Binder replacements against Cryptosporidium parvum pyruvate dehydrogenase

The target is the flavodoxin-like domain of pyruvate dehydrogenase [NADP(+)] from Cryptosporidium parvum.

Target sequence: MHVLYGTETGNSEEVAQYIQSQLVSRGYSSSSLNLDDLDIDEFLNPDKFSTVIIVTSTSGQGEFPGSSGILYEALLKKHLENQDDKFCSFMRFGIFGLGDSNYVFFNEAAKKWDKLLLDCGAVRIGAVGMGDDQSEEKYETELIEWLPDYL

Starting minibinder sequence: SHPDDTPADRAGKAEIRKLLKELRASDKITSIEQVMVNVYLEKIKELSFKDFTRIGVRRVQRYVPHPTPEFQVLLNLLIKYDGMVNN

Computed backbone of the complex, before any changes:
């Protein structure tokens, strides 16, 4: 199970590494990979990414962090070109967002990934994790409740 | 043109296609909105106007929840024509 992260400042990478360490400690094979480094053909490889966790923040005006929007847009284009092609049907996924409820675009990138992957035929494991920087322990508040469904 | 299109439908397609070309050239819409515009320029050739407007409204509402003011003009036009040809 790979943990794929979208980050602007490194916080999503740290969360992805934490999740990966928890999986390894329980005997799973797991790695942490940056969404900026994947093209669409790599992402859609069922031998590599049959089960994934996506960890992403939301940047600016509800935009994808770093350059992770490039992969999202390529997937969206493929989906809109043929909505009957469920090209992610091999995929099971989880999503954890690093958000801040003081902003109008609360976890927008995570919500967009969830919606698109479901529309492309993927199956979500558990609920979308909605990390909130305003919580008492920041995103850790939501992370400790969300993570057990994937272990 | 699609065989199911009426003369009014073809006029509606021409209006929407003109707006899509203007949006494609615009620097004031988002990159996701540009993806939508580029796809719609192909889909308007492939689909009946009735199907294009109905599907077009649904796709914008699902993937562009916060449209820019320029892209909102397209959404409003799609809604108008969807109401005219699908009611």
């Amino acid at each position: 199970m790979h943990v794929l992260y979208g980050t602007e400042t490194g916080n999503s990478e740290e969360v992805a590494q934490y999740i990966q360490s928890q999986l390894v400690s329980r005997g799973y094979s797991s790695s942490s990979l940056n969404l900026d480094d994947l093209d669409i053909d790599e992402f859609l490889n069922p031998d590599k990414f049959s089960t994934v966790i996506i960890v992403t923040s939301t940047s600016g005006q509800g935009e994808f962090p770093g350059s992770s929007g490039i992969l999202y847009e390529a997937l969206l284009k493929k989906h809109l070109e043929n909505q009957d092609d469920k090209f992610c049907s091999f995929m099971r996924f989880g999503i954890f967002g690093l958000g801040d409820s003081n902003y109008v675009f609360f976890n927008e990138a995570a919500k967009k990934w969830d919606k698109l992957l479901l529309d492309c035929g993927a199956v979500r494991i558990g609920a979308v994790g909605m990390g909130d920087d305003q919580s008492e322990e920041k995103y850790e508040t939501e992370l400790i409740e969300w993570l057990p469904d994937y272990l | 043109s699609h065989p199911d299109d009426t003369p009014a439908d073809r006029a509606g397609k021409a209006e929407i296609r003109k707006l899509l070309k203007e949006l494609r050239a615009s620097d004031k819409i988002t990159s996701i909105e540009q993806v939508m515009v580029n796809v719609y320029l192909e889909k308007i050739k492939e689909l009946s106007f009735k199907d294009f407007t109905r599907i077009g409204v649904r796709r914008v509402q699902r993937y562009v929840p916060h449209p820019t003011p320029e892209f909102q003009v397209l959404l409003n036009l799609l809604i108008k024509y969807d109401g005219m040809v699908n009611n």

All structures here are computed models, and the binding outcomes drawn from them are predictions rather than measurements.

Is design 1, with binder replacements p.Ile32Pro and p.His66Leu, expected to keep, gain or lose binding?

Result: Likely to lose a great deal, so the starting binder remains the incumbent, the best design so far. Ile32, in binder helix 2, rests against target Tyr72 and Glu73, whereas proline reaches only Glu73. Nearby binder Val35 also loses target Glu73 and Leu76. Leu66, in a binder loop, meets target Phe105 as histidine does. Proline may distort the helix, though neither replacement is tested alone.

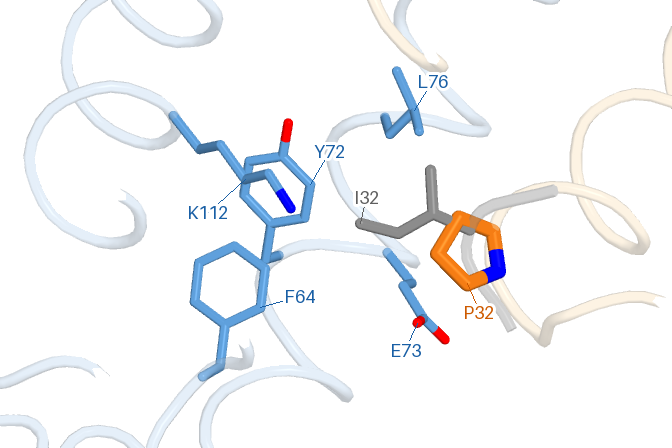
Replacement p.Ile32Pro, with the old side chain gray, the new one orange, and target Phe64, Tyr72, Glu73, Leu76 and Lys112 blue. Throughout, dashed lines are the polar contacts of just the one model drawn; the text follows the consensus of the predictions, so the two can differ.

Can p.Glu22Lys, in design 2, be regarded as beneficial for engagement of the target?

Result: No, it is predicted to be detrimental. Neither side chain at this site in binder helix 1 holds a steady target contact. Contacts shift elsewhere, and binder Arg59 loses its hydrogen bond to target Gln83, but how the charge reversal would cause this is unclear.

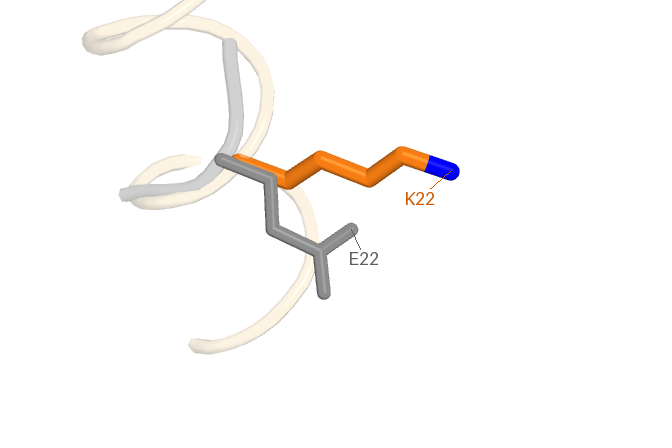
Replacement p.Glu22Lys, with no target residue near enough to draw.

Do p.Ile32Asp, p.Met36Ile and p.Arg59His, in design 3, weaken or strengthen binding?

Result: They greatly weaken predicted binding, and the binder cannot be placed reliably. In the incumbent, Ile32 lies against target Tyr72 and Glu73, Met36 grazes target Leu80, and Arg59 of helix 3 hydrogen-bonds to target Gln83 and the Leu80 backbone. Aspartate beside the acidic Glu73 could be repelled, but any of the replacements may contribute.

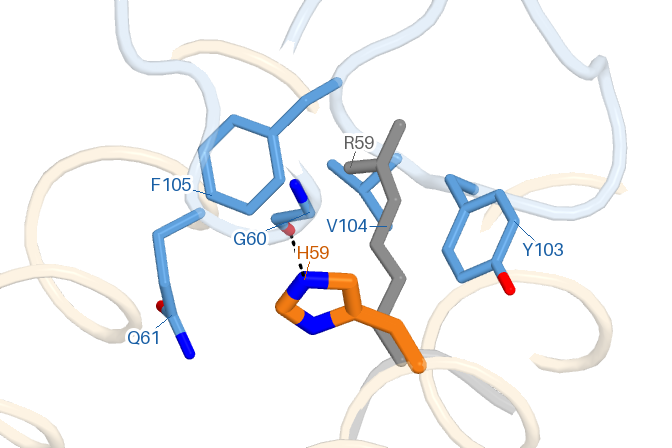
Replacement p.Arg59His, with the incumbent overlaid on the variant's pose, beside target Gly60, Gln61, Tyr103, Val104 and Phe105.

Would design 4, carrying p.Met36Phe, be expected to keep, gain or lose binding?

Result: Likely to gain, and it becomes the incumbent. Where methionine in binder helix 2 only brushes target Leu80, phenylalanine settles against it, and the larger ring plausibly covers the leucine better. Binder Tyr63 trades target Leu80 for Leu116, and binder Arg59 gives up its hydrogen bond to the target backbone.

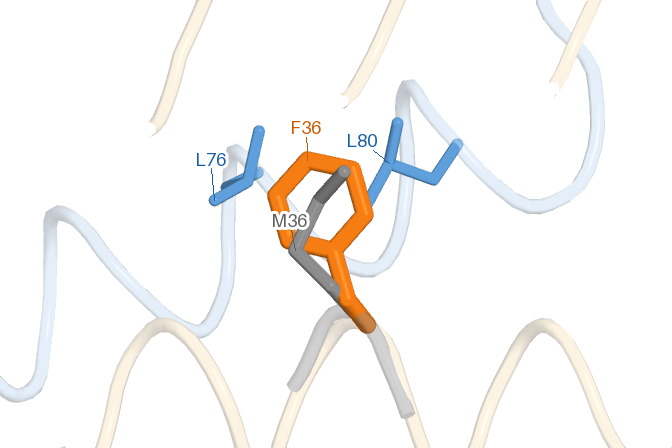
Replacement p.Met36Phe beside target Leu76 and Leu80.

Can p.Val35Leu, p.Tyr63Ser and p.His66Ile, in design 5, be considered beneficial?

Result: No, they are predicted to be highly detrimental, leaving no trustworthy binding arrangement. The incumbent's Val35 sits among target Glu73, Leu76 and Lys77, and its His66 meets target Phe105. Its Tyr63, in helix 3, contacts target Leu76, His79, Lys115 and Leu116 while hydrogen-bonding to His79 and Asp119. Serine is probably too short to fill that site, although its effect is not isolated.

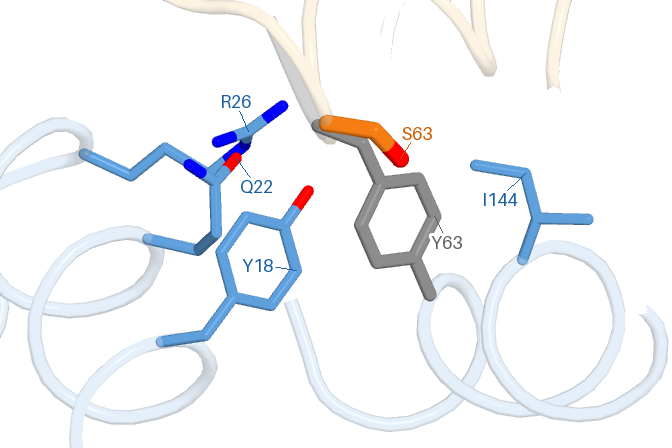
Replacement p.Tyr63Ser, with the incumbent overlaid on the variant's pose, beside target Tyr18, Gln22, Arg26 and Ile144.

Does design 6, combining p.Phe36Met, p.Val64Ile and p.Phe71Ile, weaken or strengthen binding?

Result: It weakens predicted binding. Binder Met36 still meets target Leu80, but binder Val35 loses target Glu73 and Leu76. Binder positions 64, in a loop, and 71, in helix 4, have no lasting target contact before or after, so any effect of theirs may run through the binder's own fold.

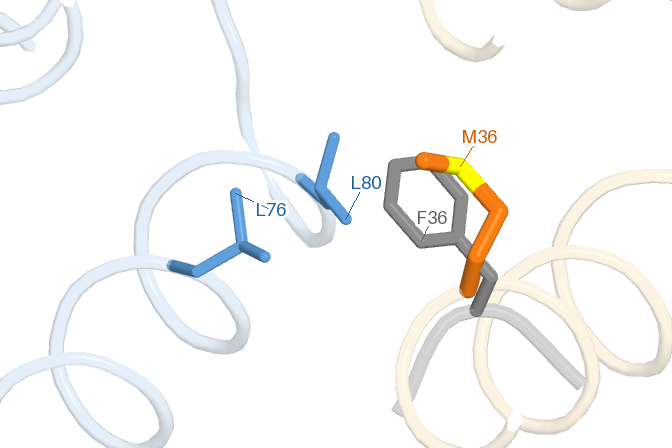
Replacement p.Phe36Met beside target Leu76 and Leu80.

Is design 7, with p.Phe36Met, p.Arg59Gln and p.His66Tyr, expected to keep, gain or lose binding?

Result: Likely to gain, and all three replacements enter the incumbent. Binder Gln59 stays against target Leu80 and hydrogen-bonds to target Gln83, which the outgoing arginine simply touches. Binder Met36 retains target Leu80, and binder Tyr66 retains target Phe105. A neutral amide may suit Gln83, and a larger aromatic ring may suit Phe105, but the credit cannot be divided.

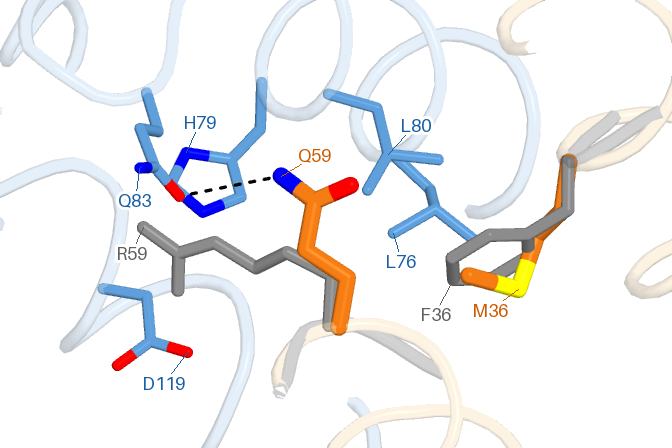
Replacements p.Arg59Gln and p.Phe36Met among target Leu76, His79, Leu80, Gln83 and Asp119.

Can p.Gln59Ile, p.Pro65His and p.Tyr66Ser, in design 8, be regarded as beneficial?

Result: No, they are predicted to be strongly detrimental. Binder Ile59 touches target Leu80 and Gln83, but its side chain cannot hydrogen-bond, and binder Ser66 scarcely reaches target Phe105. In the binder loop, Pro65 only skims target Glu108, while His65 gains a hydrogen bond to target Lys115. That bond apparently fails to offset the other changes, which may include a looser loop.

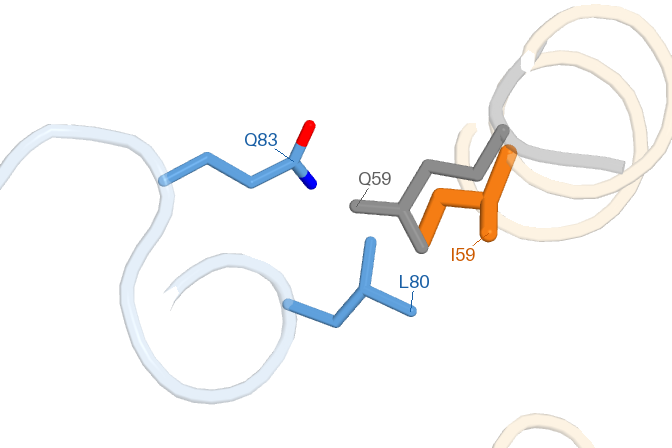
Replacement p.Gln59Ile beside target Leu80 and Gln83.

Do p.Val39Tyr and p.Tyr63Arg, in design 9, weaken or strengthen binding?

Result: They sharply weaken predicted binding, and the binder's placement becomes uncertain. The incumbent's Val39, in helix 2, fits against target Leu80 and Glu81, where tyrosine may be too bulky. Arginine at binder position 63 would put a positive charge near target Lys115 and remove the ring lying on target Leu76, His79 and Leu80. Either could be responsible.

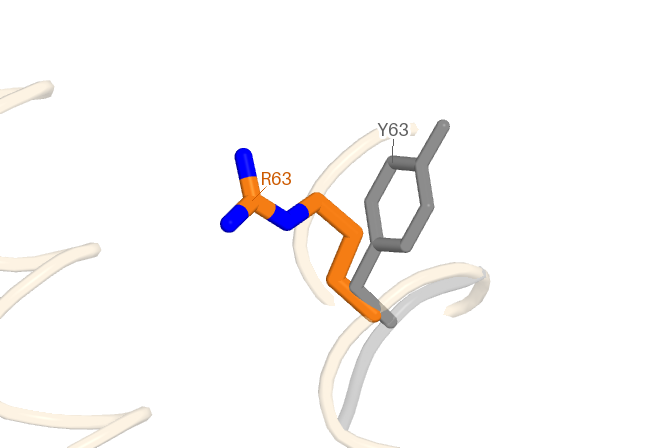
Replacement p.Tyr63Arg, with the incumbent overlaid on the variant's pose and no target residue near enough to draw.

Should design 10, with p.Val39Asp and p.Lys43Val, be expected to keep, gain or lose binding?

Result: Likely to lose heavily, with no dependable model of the complex. Aspartate would bring a negative charge to where binder Val39 meets the target's nonpolar Leu80 and acidic Glu81. A valine side chain cannot reproduce the hydrogen bond from binder Lys43 to the Glu81 backbone. Both are plausible costs.

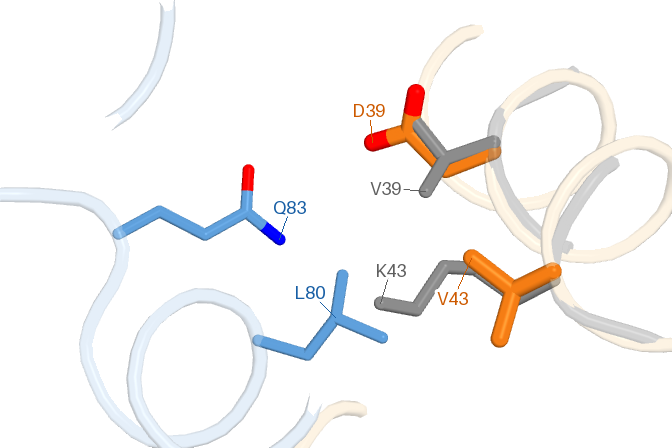
Replacements p.Val39Asp and p.Lys43Val, with the incumbent overlaid on the variant's pose, beside target Leu80 and Gln83.

Can p.Arg10Leu and p.Met36Phe, in design 11, be counted as beneficial for engagement?

Result: Yes, they are predicted to be beneficial, and both are carried forward. Binder Phe36 contacts target Leu80 as methionine does, while binder Val35 gains target Leu76 and binder Val39 gains target Lys77, suggesting a snugger fit for helix 2. Position 10, in binder helix 1, has no stable target contact with either side chain.

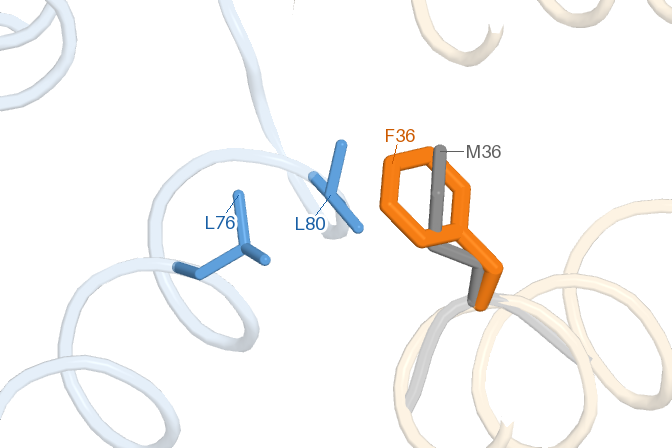
Replacement p.Met36Phe next to target Leu76 and Leu80.

Does p.Phe36Met alone, in design 12, weaken or strengthen binding?

Result: Neither; predicted binding is about steady, and the incumbent keeps Phe36. Methionine still meets target Leu80. Binder Val35 and Val39 lose their newly gained contacts, while binder Tyr63 regains Leu80. Since phenylalanine matters little in this background, the preceding gain may owe more to p.Arg10Leu, for reasons the contacts do not reveal.

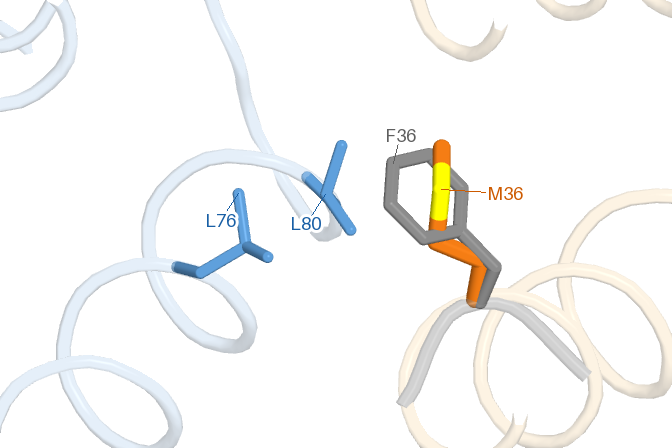
Replacement p.Phe36Met next to target Leu76 and Leu80.

Is design 13, the p.Tyr63Trp variant, expected to keep, gain or lose binding?

Result: Likely to lose. Tryptophan preserves contact with target Leu76, His79, Lys115 and Leu116 and touches Asp119, but tyrosine's hydrogen bonds to His79 and Asp119 disappear. Binder Arg62 also comes close to the like charge of target Lys115. The site seems to value the tyrosine hydroxyl over extra ring area.

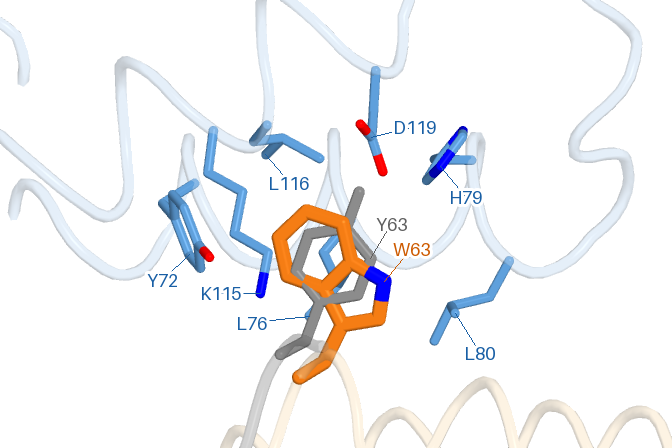
Replacement p.Tyr63Trp among target Tyr72, Leu76, His79, Leu80, Lys115, Leu116 and Asp119.

Can p.Val35Lys, in design 14, be regarded as beneficial?

Result: No, it is predicted to be severely detrimental, and no convincing binding position emerges. The incumbent's Val35 nestles against target Glu73, Leu76 and Lys77. A long, charged lysine probably fits poorly in this close space, beside a leucine and another lysine.

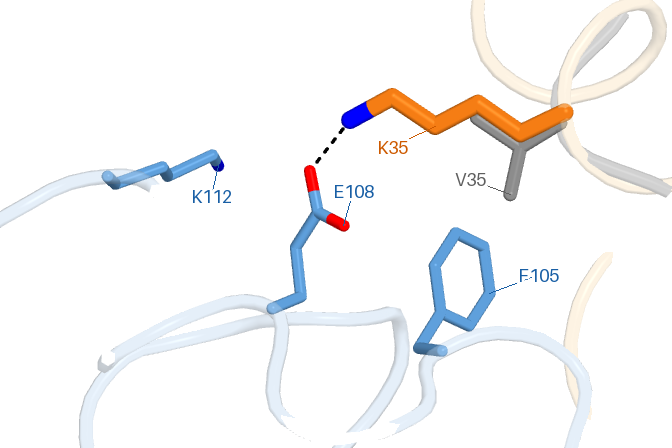
Replacement p.Val35Lys, with the incumbent overlaid on the variant's pose, beside target Phe105, Glu108 and Lys112.

Does p.Gln59Phe, in design 15, weaken or strengthen binding?

Result: It slightly weakens predicted binding. The ring lies against target His79, Leu80 and Gln83 but forfeits glutamine's hydrogen bond to Gln83. Binder Val35 and Val39 also lose target Leu76 and Lys77, respectively. The ring's broader contact may repay most of these losses.

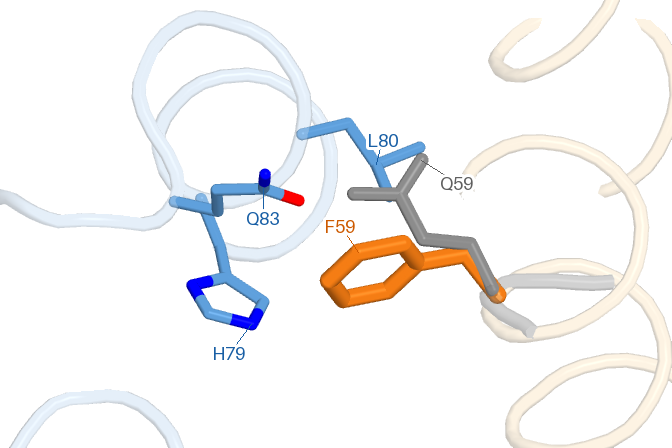
Replacement p.Gln59Phe beside target His79, Leu80 and Gln83.

Would design 16, with p.Arg24Lys, p.Phe36Met and p.Phe71Met, be expected to keep, gain or lose binding?

Result: Likely to keep it, and the incumbent stays. Binder positions 24, in helix 1, and 71, in helix 4, form no persistent target contact in either design. Binder Met36 holds on to target Leu80, and the surrounding shifts resemble those of design 12.

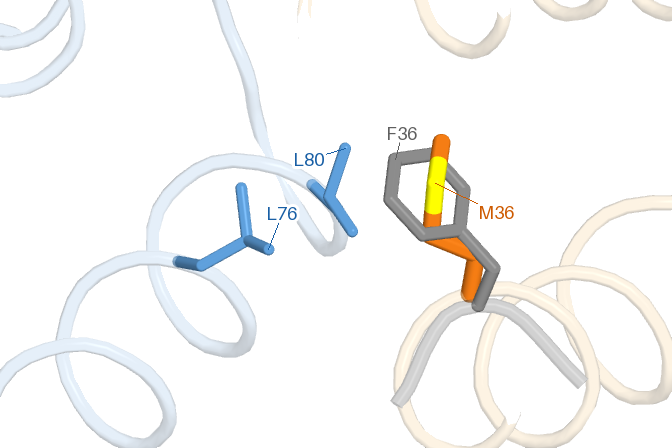
Replacement p.Phe36Met with target Leu76 and Leu80.

Can p.Lys43Leu, in design 17, be considered beneficial for engagement?

Result: No, it is predicted to be inconsequential and is not adopted. Leucine only grazes target Leu80 and Glu81, dropping lysine's hydrogen bond to the Glu81 backbone. That bond appears dispensable, though a new contact between binder Ile55 and target Gln83 may compensate.

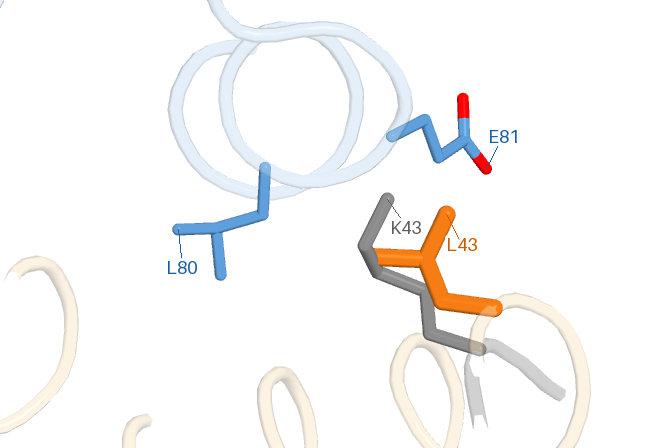
Replacement p.Lys43Leu beside target Leu80 and Glu81.

Do p.Lys43His and p.Ile55Thr, in design 18, weaken or strengthen binding?

Result: They weaken predicted binding. Binder His43 keeps the hydrogen bond to the backbone of target Glu81 and leans on that residue. Position 55, in binder helix 3, hardly reaches target Gln83 as either isoleucine or threonine. Binder Val39 loses target Lys77, but the contacts offer no clear explanation.

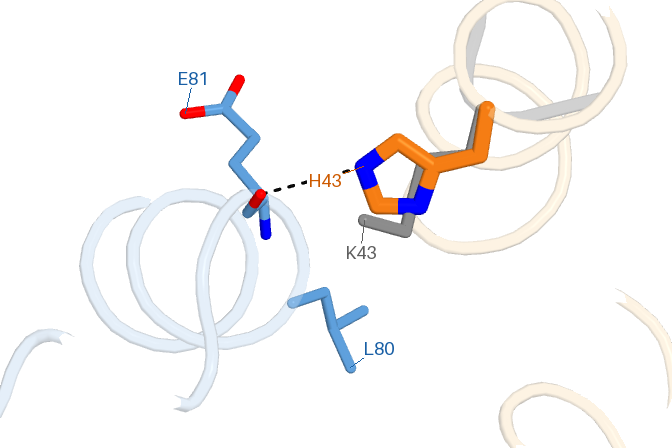
Replacement p.Lys43His beside target Leu80 and Glu81.

The best design overall is design 11, which differs from the start by p.Arg10Leu, p.Met36Phe, p.Arg59Gln and p.His66Tyr. Its interface is modeled with confidence, and it is predicted to bind far better than the starting binder.

Final sequence: SHPDDTPADLAGKAEIRKLLKELRASDKITSIEQVFVNVYLEKIKELSFKDFTRIGVRQVQRYVPYPTPEFQVLLNLLIKYDGMVNN

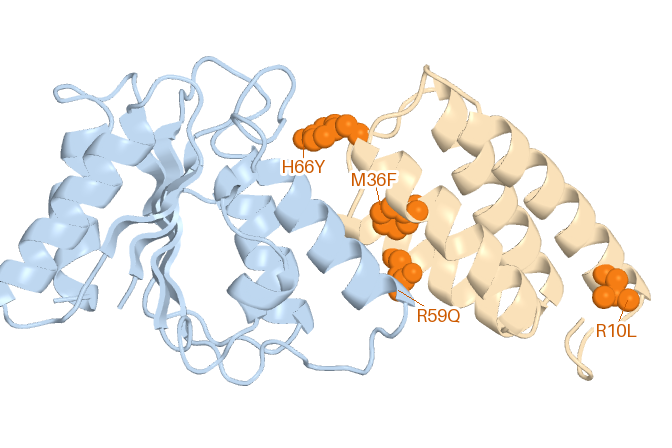
The whole final complex, with the target pale blue, the binder pale orange, and side chains that differ from the start as orange spheres.

The predictions favor a binder whose helix 2 lays a nonpolar face along the target helix from Tyr72 to Glu81. That means isoleucine at binder position 32, compact valines at 35 and 39, and phenylalanine or methionine at 36 against target Leu80, with phenylalanine ahead in one background and level in another. At the edges, binder Ser31 hydrogen-bonds to target Glu73 but is never varied, and binder Lys43 can give way to leucine.

On binder helix 3, they favor Tyr63, which combines ring contacts with hydrogen bonds to target His79 and Asp119. Its untested neighbor Arg62 forms a salt bridge with the same aspartate. Binder Gln59, bonding to target Gln83, and binder Tyr66, against target Phe105, belong to a favored combination, and binder Leu10 may help from outside the interface.

The predictions disfavor lysine at binder positions 22 and 35, tryptophan at 63 and, slightly, phenylalanine at 59. Proline or aspartate at 32, aspartate or tyrosine at 39, serine or arginine at 63, and serine at 66 also look worth avoiding, although each appears only alongside other replacements.